Biochemist: The target is a histidine kinase from Pseudomonadota, possibly just one domain of it.

Target sequence: MSTRMTFLRIVLSLLLGASPLSGALFSAPFVGGAAQAQAPKLGNLASFRTIVADSKALLDKNDLPGAKARLKDLETAWDEAEAGLKPRAAADWHTLDKAIDRALTAVRATSPDLGACRSAVDDVVITIDRVAGKP

Starting design, a minibinder: PSLPELIYRIEDLMKDIRPEAEGVRAGDPEARPTLQRYLRVLRRLLIRMAAVMGDDEDAQDKLIAYGAFLLAHEKEYQ

Here is the predicted structure of the unmutated complex.
Amino acid sequence: MSTRMTFLRIVLSLLLGASPLSGALFSAPFVGGAAQAQAPKLGNLASFRTIVADSKALLDKNDLPGAKARLKDLETAWDEAEAGLKPRAAADWHTLDKAIDRALTAVRATSPDLGACRSAVDDVVITIDRVAGKP
Amino acid sequence: PSLPELIYRIEDLMKDIRPEAEGVRAGDPEARPTLQRYLRVLRRLLIRMAAVMGDDEDAQDKLIAYGAFLLAHEKEYQ
């Protein structure tokens, strides 16, 4: 076995050994929604807005575990969409990316503050509406 | 995605990882969660690259280098 193949096996084992979740390589579909007006540099963000709105509704019902799980869906969808979004408007992409991180951080805190979680999620919606334009 | 597209995305992501890693070292509290998320994305991209690269030796060498980058950063910031 060549030295290259040995290093490849080591790297592949470490990449895959982190989680059995690697076996679910594809979660479901990317965006199925139709593109709308083009004025926003990032494009159609409706699917992300829906996930964030769901998270807000869960927070409004004091369902923090549900909101946390739904924001994980947002994280996954947002990260998978990066290649299609970031080249369109990198600065706006990074602005929304940081807003999403603040919301994820708030719900993942050791002792989450529900008011802070709501504020962070609201900021994500505001940021989406600013960088995507009107639906 | 094609192999060249994956390589481009990986290298582009690595460019974003560097300033977040510098931010963590400088004590920026917003940098760490962003860095950790980017490393998870990088891991997924490397797995996809491994799945499509086949016996392309240049791609295998790149994957080894990218994998070393990922693992060093995960070890430091876990």

What is the site like?

Structural biologist: It is a helical surface rich in charged side chains, both acidic and basic. All structures and binding effects here are computed, not measured. Residues are the binder's unless we call them the target's.

Biochemist: R37, on helix 2, forms salt bridges with target D79, D97 and D101 and lies against target E75. Should I prioritize R37H?

Structural biologist: No, predicted binding falls sharply. No reliable pose emerges. Histidine is shorter and mostly neutral, and this design may depend on arginine's reach and charge.

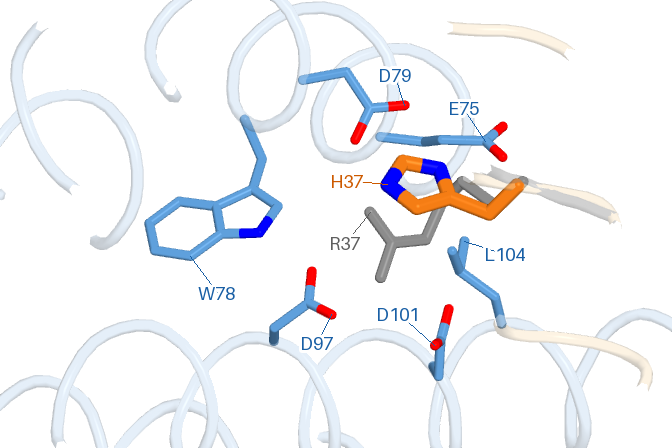
R37H overlaid on the earlier pose near target D79, D97 and D101, with the old side chain gray, the new orange and target residues blue. The close-ups each come from a single predicted structure, whose polar contacts are dashed; a bond that most other predictions lack is treated as absent in the text.

Biochemist: E30, also on helix 2, pairs with target R102. Is E30H harmful or helpful?

Structural biologist: Very harmful, the predictions say. The binder finds no convincing placement, perhaps because histidine gives up the salt bridge with nothing to compensate.

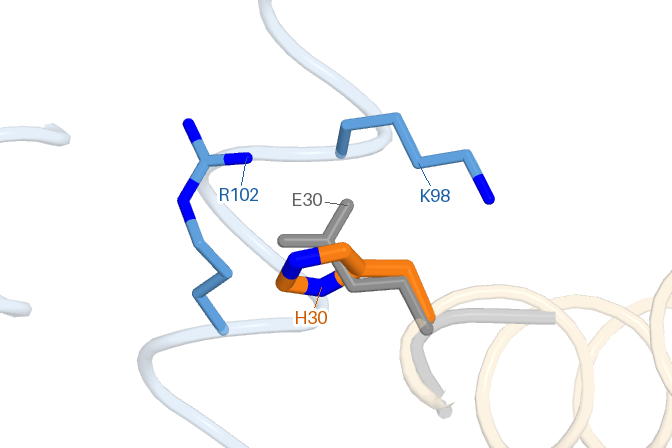
E30H overlaid on the earlier pose beside target K98 and R102.

Biochemist: A50, late in helix 2, only grazes target L12. How does the A50R candidate compare with the start?

Structural biologist: It is predicted to bind more tightly and becomes the best design so far. R50 makes no lasting target contact. The pose shifts, losing the R43 hydrogen bond to target L14's backbone, the D61 salt bridge to target R4 and I64's contact with target L8. The contacts don't explain the gain.

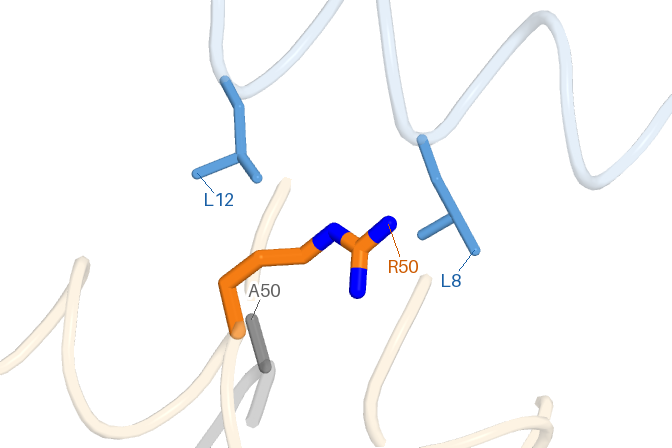
A50R with target L8 and L12.

Biochemist: D16, on helix 1, pairs with target K86 and touches target H94. R40 pairs with target E75, while R43 now has no steady partner. Would D16E, R40Q and R43K together change binding?

Structural biologist: Yes, it is predicted to be far weaker, with no dependable pose. Glutamine removes R40's charge, and glutamate's extra length may misplace the acid at 16, but their effects can't be separated.

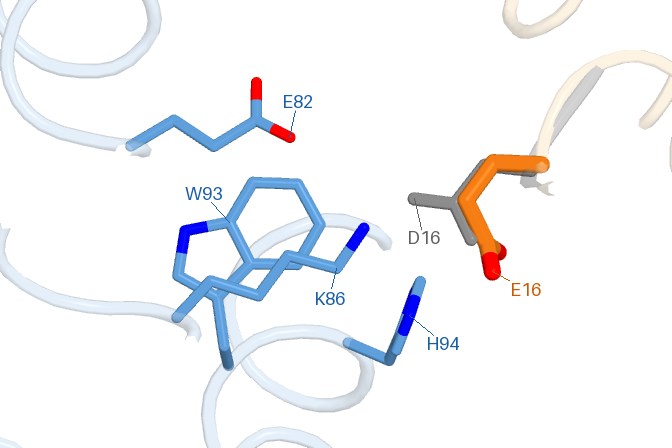
D16E overlaid on the earlier pose near target E82, K86 and H94.

Biochemist: With A50R in place, R37 still bridges target D79, D97 and D101. Would R37H hurt here?

Structural biologist: Yes, it's predicted to hurt badly. The pose is again uncertain, suggesting this version also relies on those salt bridges.

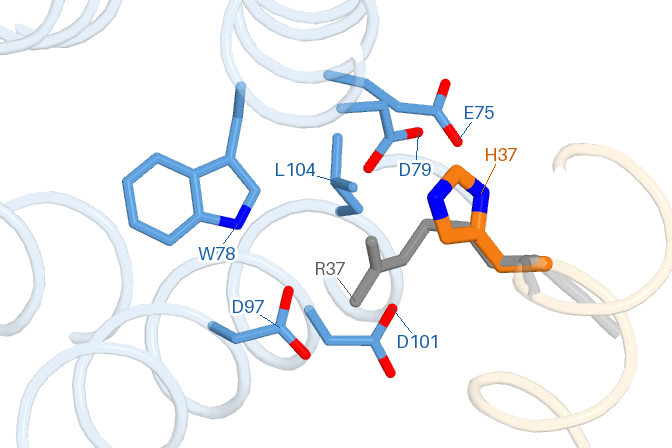
R37H overlaid on the earlier pose among target E75, D79, D97 and D101.

Biochemist: E30 still pairs with target R102. Should I prioritize E30I?

Structural biologist: Not in this background, where computed binding drops steeply. There is no trustworthy pose, so any packing isoleucine offers seems not to repay the lost charge pair here.

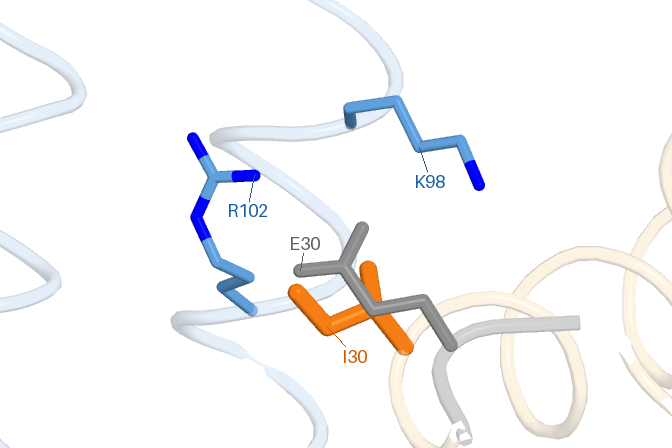
E30I with target K98 and R102.

Biochemist: T34, on helix 2, hydrogen-bonds to target K98 and D101. L70, on helix 3, has no regular target contact. Are T34V and L70G together harmful or helpful?

Structural biologist: Apparently very harmful, as modelled. The complex is left undefined. Valine keeps threonine's shape but lacks its hydroxyl, and glycine could destabilize helix 3. Either might be responsible.

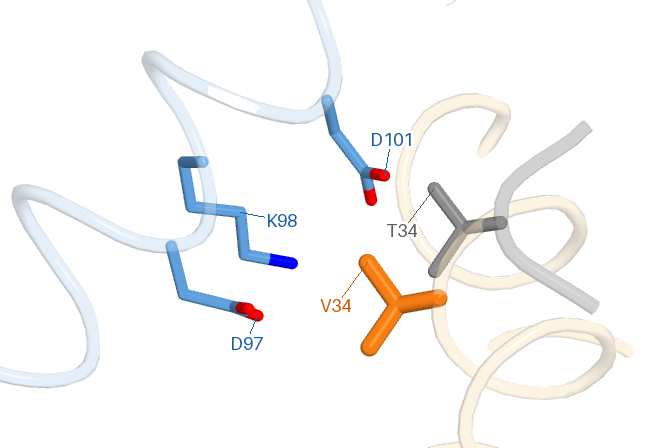
T34V with target D97, K98 and D101.

Biochemist: Y38, on helix 2, hydrogen-bonds to target D97. R40 pairs with target E75, though it sits near like-charged target R108. Describe how a candidate with Y38H and R40S binds.

Structural biologist: Much more weakly than the best design so far, by prediction. No clear pose forms. Both side chains get shorter and may fall short of their acidic partners.

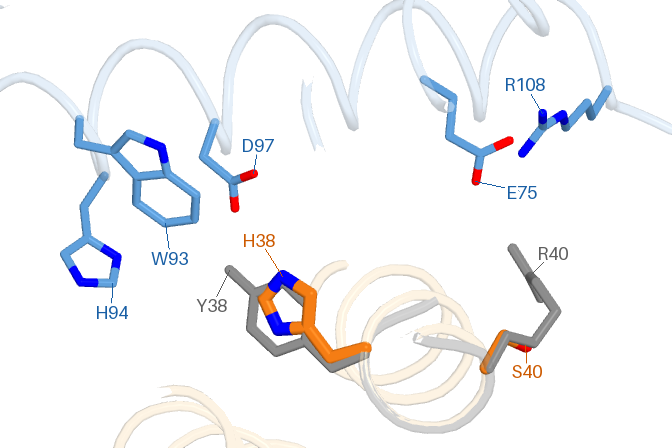
Y38H and R40S overlaid on the earlier pose near target E75, D97 and R108.

Biochemist: A72, on helix 3, doesn't consistently touch the target. Would A72T make any difference?

Structural biologist: Yes, binding is expected to weaken, so A50R remains the only substitution kept. The pose moves, and T72 also lacks a partner. Threonine suits helices less well than alanine, but the contacts offer no explanation.

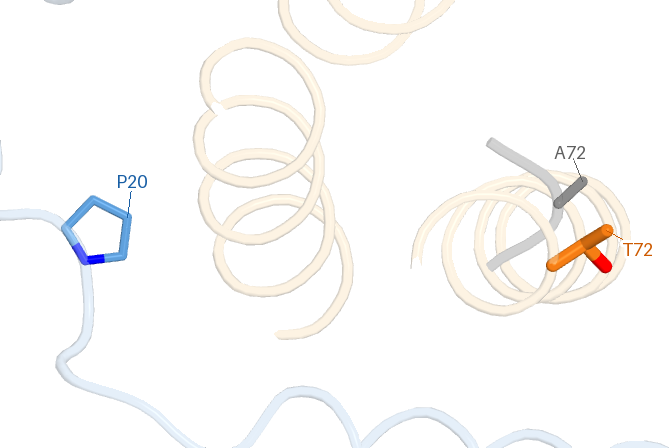
A72T with target P20.

Biochemist: Neither P19 on helix 1 nor L63 on helix 3 holds a target contact. Would P19V with L63Y hurt?

Structural biologist: No, the pair is predicted to help, and both carry forward. The binder repositions, though neither new residue engages the target steadily. Removing a proline may stabilize helix 1, but neither substitution is isolated.

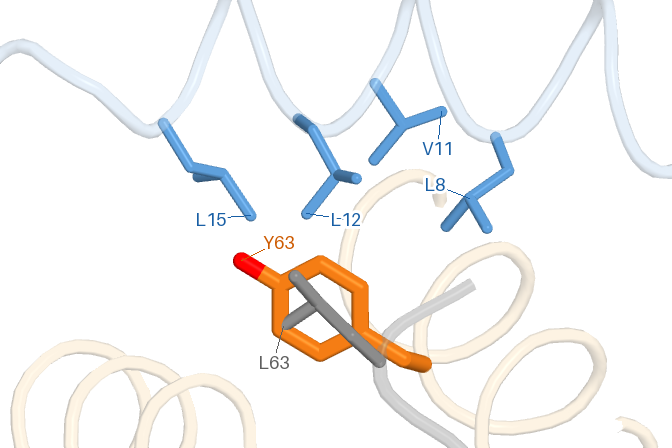
L63Y with target L8, V11, L12 and L15.

Biochemist: E30 retains its salt bridge to target R102, while loop residues M53 and D55 have no stable target partners. Should I prioritize E30I, M53I and D55N together?

Structural biologist: Yes, predicted binding rises, making this the best design so far. In a shifted pose, I30 nestles against target K98, D101, R102 and T105, while Y38 loses touch with target W93. Lysine and arginine have hydrocarbon stems that can cradle isoleucine. Since E30I fared badly alone, the loop substitutions or the intervening P19V and L63Y may enable this fit.

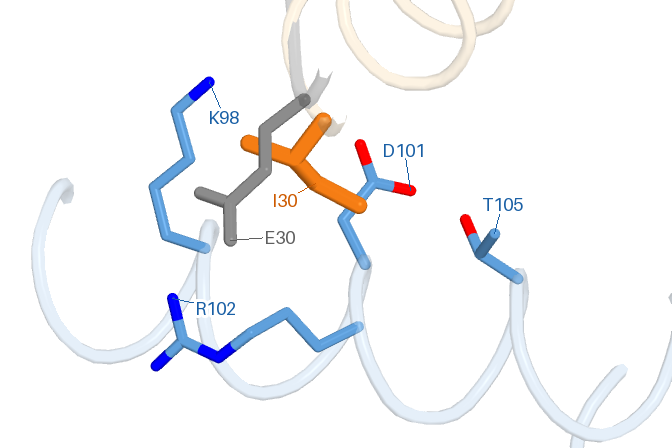
E30I with target K98, D101, R102 and T105.

Biochemist: I30 now occupies that patch, R9 on helix 1 rests on target A83, and V41 on helix 2 rests on target D79. Is combining R9Y, I30N and V41K harmful or helpful?

Structural biologist: Severely harmful in the predictions, which settle on no pose. Asparagine may sacrifice I30's nonpolar packing, and lysine could crowd R44, already paired with target D79. Tyrosine may contribute too.

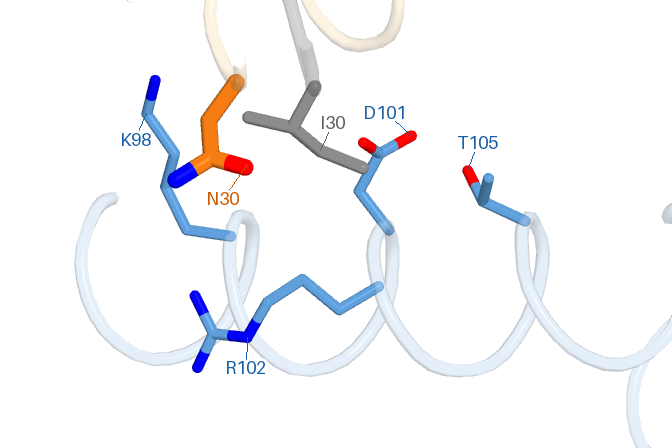
I30N with target K98, D101, R102 and T105.

Biochemist: E20, on helix 1, forms a salt bridge with target K98, as R40 does with target E75. How does a candidate with E20R and R40F bind?

Structural biologist: Far more weakly than the best design so far, as computed. Its placement is unresolved. Both charge pairs are forfeited, and R20 would probably repel target K98.

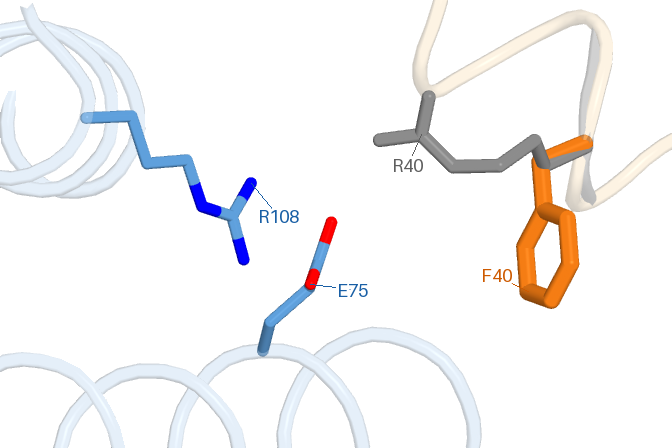
R40F overlaid on the earlier pose near target E75 and R108.

Biochemist: L13, on helix 1, makes no persistent target contact. Would L13K change binding?

Structural biologist: Yes, it is predicted to strengthen it, and the substitution stays. The pose adjusts and K13 forms a salt bridge with target E82, despite the nearby positive charge of target K86. Binder D12 and D16 both sit close to that glutamate, so lysine plausibly offsets their repulsion as well.

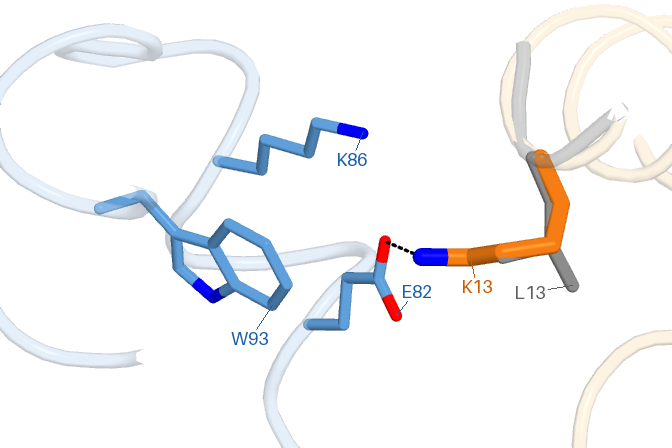
L13K with target E82, K86 and W93.

Biochemist: R37 still bridges target D79, D97 and D101, and A72 has no steady contact. Would R37H with A72L hurt?

Structural biologist: No, this candidate is predicted to bind better, and both substitutions are kept. With the pose shifted, H37 lies against target D79 and D101 and hydrogen-bonds to both. L72 finds no lasting partner, and I30 leaves target T105. Histidine's earlier setbacks suggest it needs A72L or the accumulated substitutions to fit between these acids.

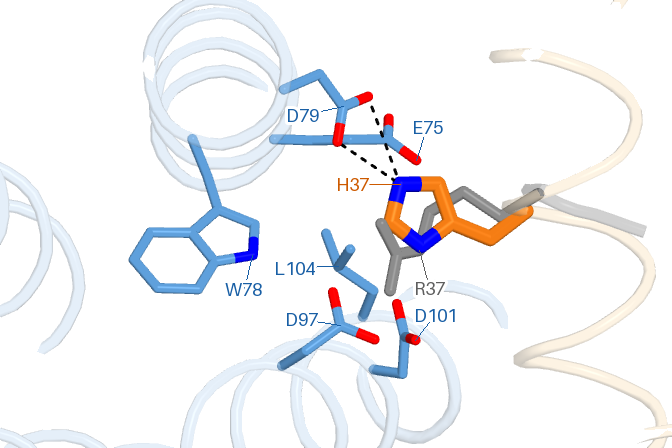
R37H among target E75, D79, D97 and D101.

Biochemist: T34 now touches target K98 and hydrogen-bonds to target D101. Should I prioritize T34M?

Structural biologist: No, predicted binding falls a long way. No credible pose remains. Methionine is bulkier and, like valine earlier, lacks the hydroxyl, which suggests that the hydrogen bond matters.

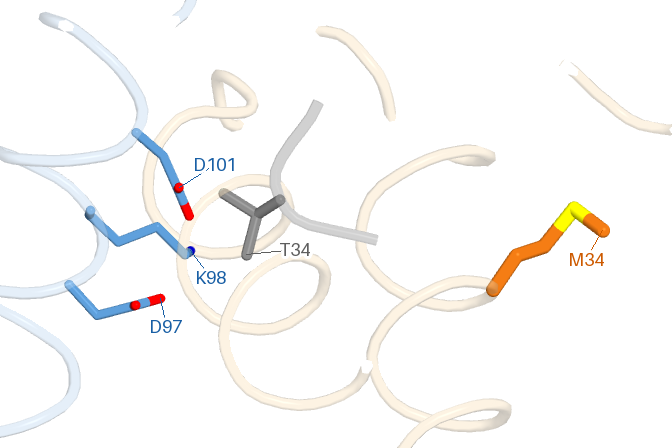
T34M overlaid on the earlier pose near target D97, K98 and D101.

Biochemist: Which design comes out best overall?

Structural biologist: The one carrying L13K, P19V, E30I, R37H, A50R, M53I, D55N, L63Y and A72L. It is predicted to bind far better than the start, with a confidently modelled interface.

Final design: PSLPELIYRIEDKMKDIRVEAEGVRAGDPIARPTLQHYLRVLRRLLIRMRAVIGNDEDAQDKYIAYGAFLLLHEKEYQ

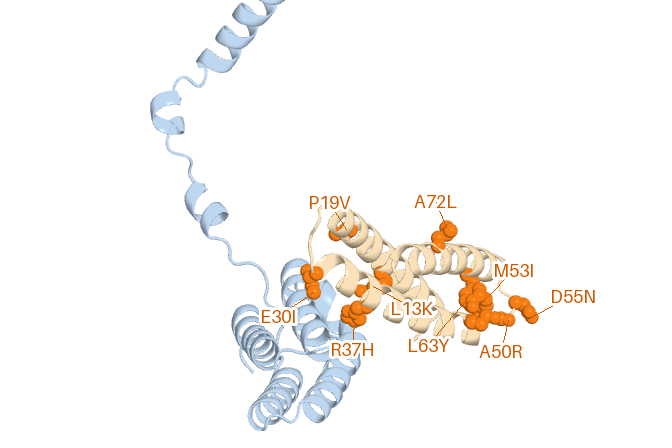
The final complex, with the target pale blue, the binder pale orange and side chains differing from the start as orange spheres.

Biochemist: So what does this target want from a binder?

Structural biologist: The predictions favor matched charges and hydrogen bonds along two binder helices. On helix 1, acids at 12 and 16 meet target K86, an acid at 20 meets target K98, and lysine at 13 meets target E82. On helix 2, arginines at 40, 44 and 48 pair with target E75, D79 and E80, respectively. A small hydroxyl side chain at 34 bonds to target D101, and tyrosine at 38 bonds to target D97 while resting on target W93. R9 and V41 add packing.

Positions 30 and 37 depend on context. The predictions favor glutamate and arginine there early on, and accept isoleucine and histidine only alongside other substitutions. They argue against histidine at 30, threonine at 72 and losing the hydroxyl at 34. They also discourage removing the charge at 40 or reversing it at 20, although those substitutions appear only in combinations.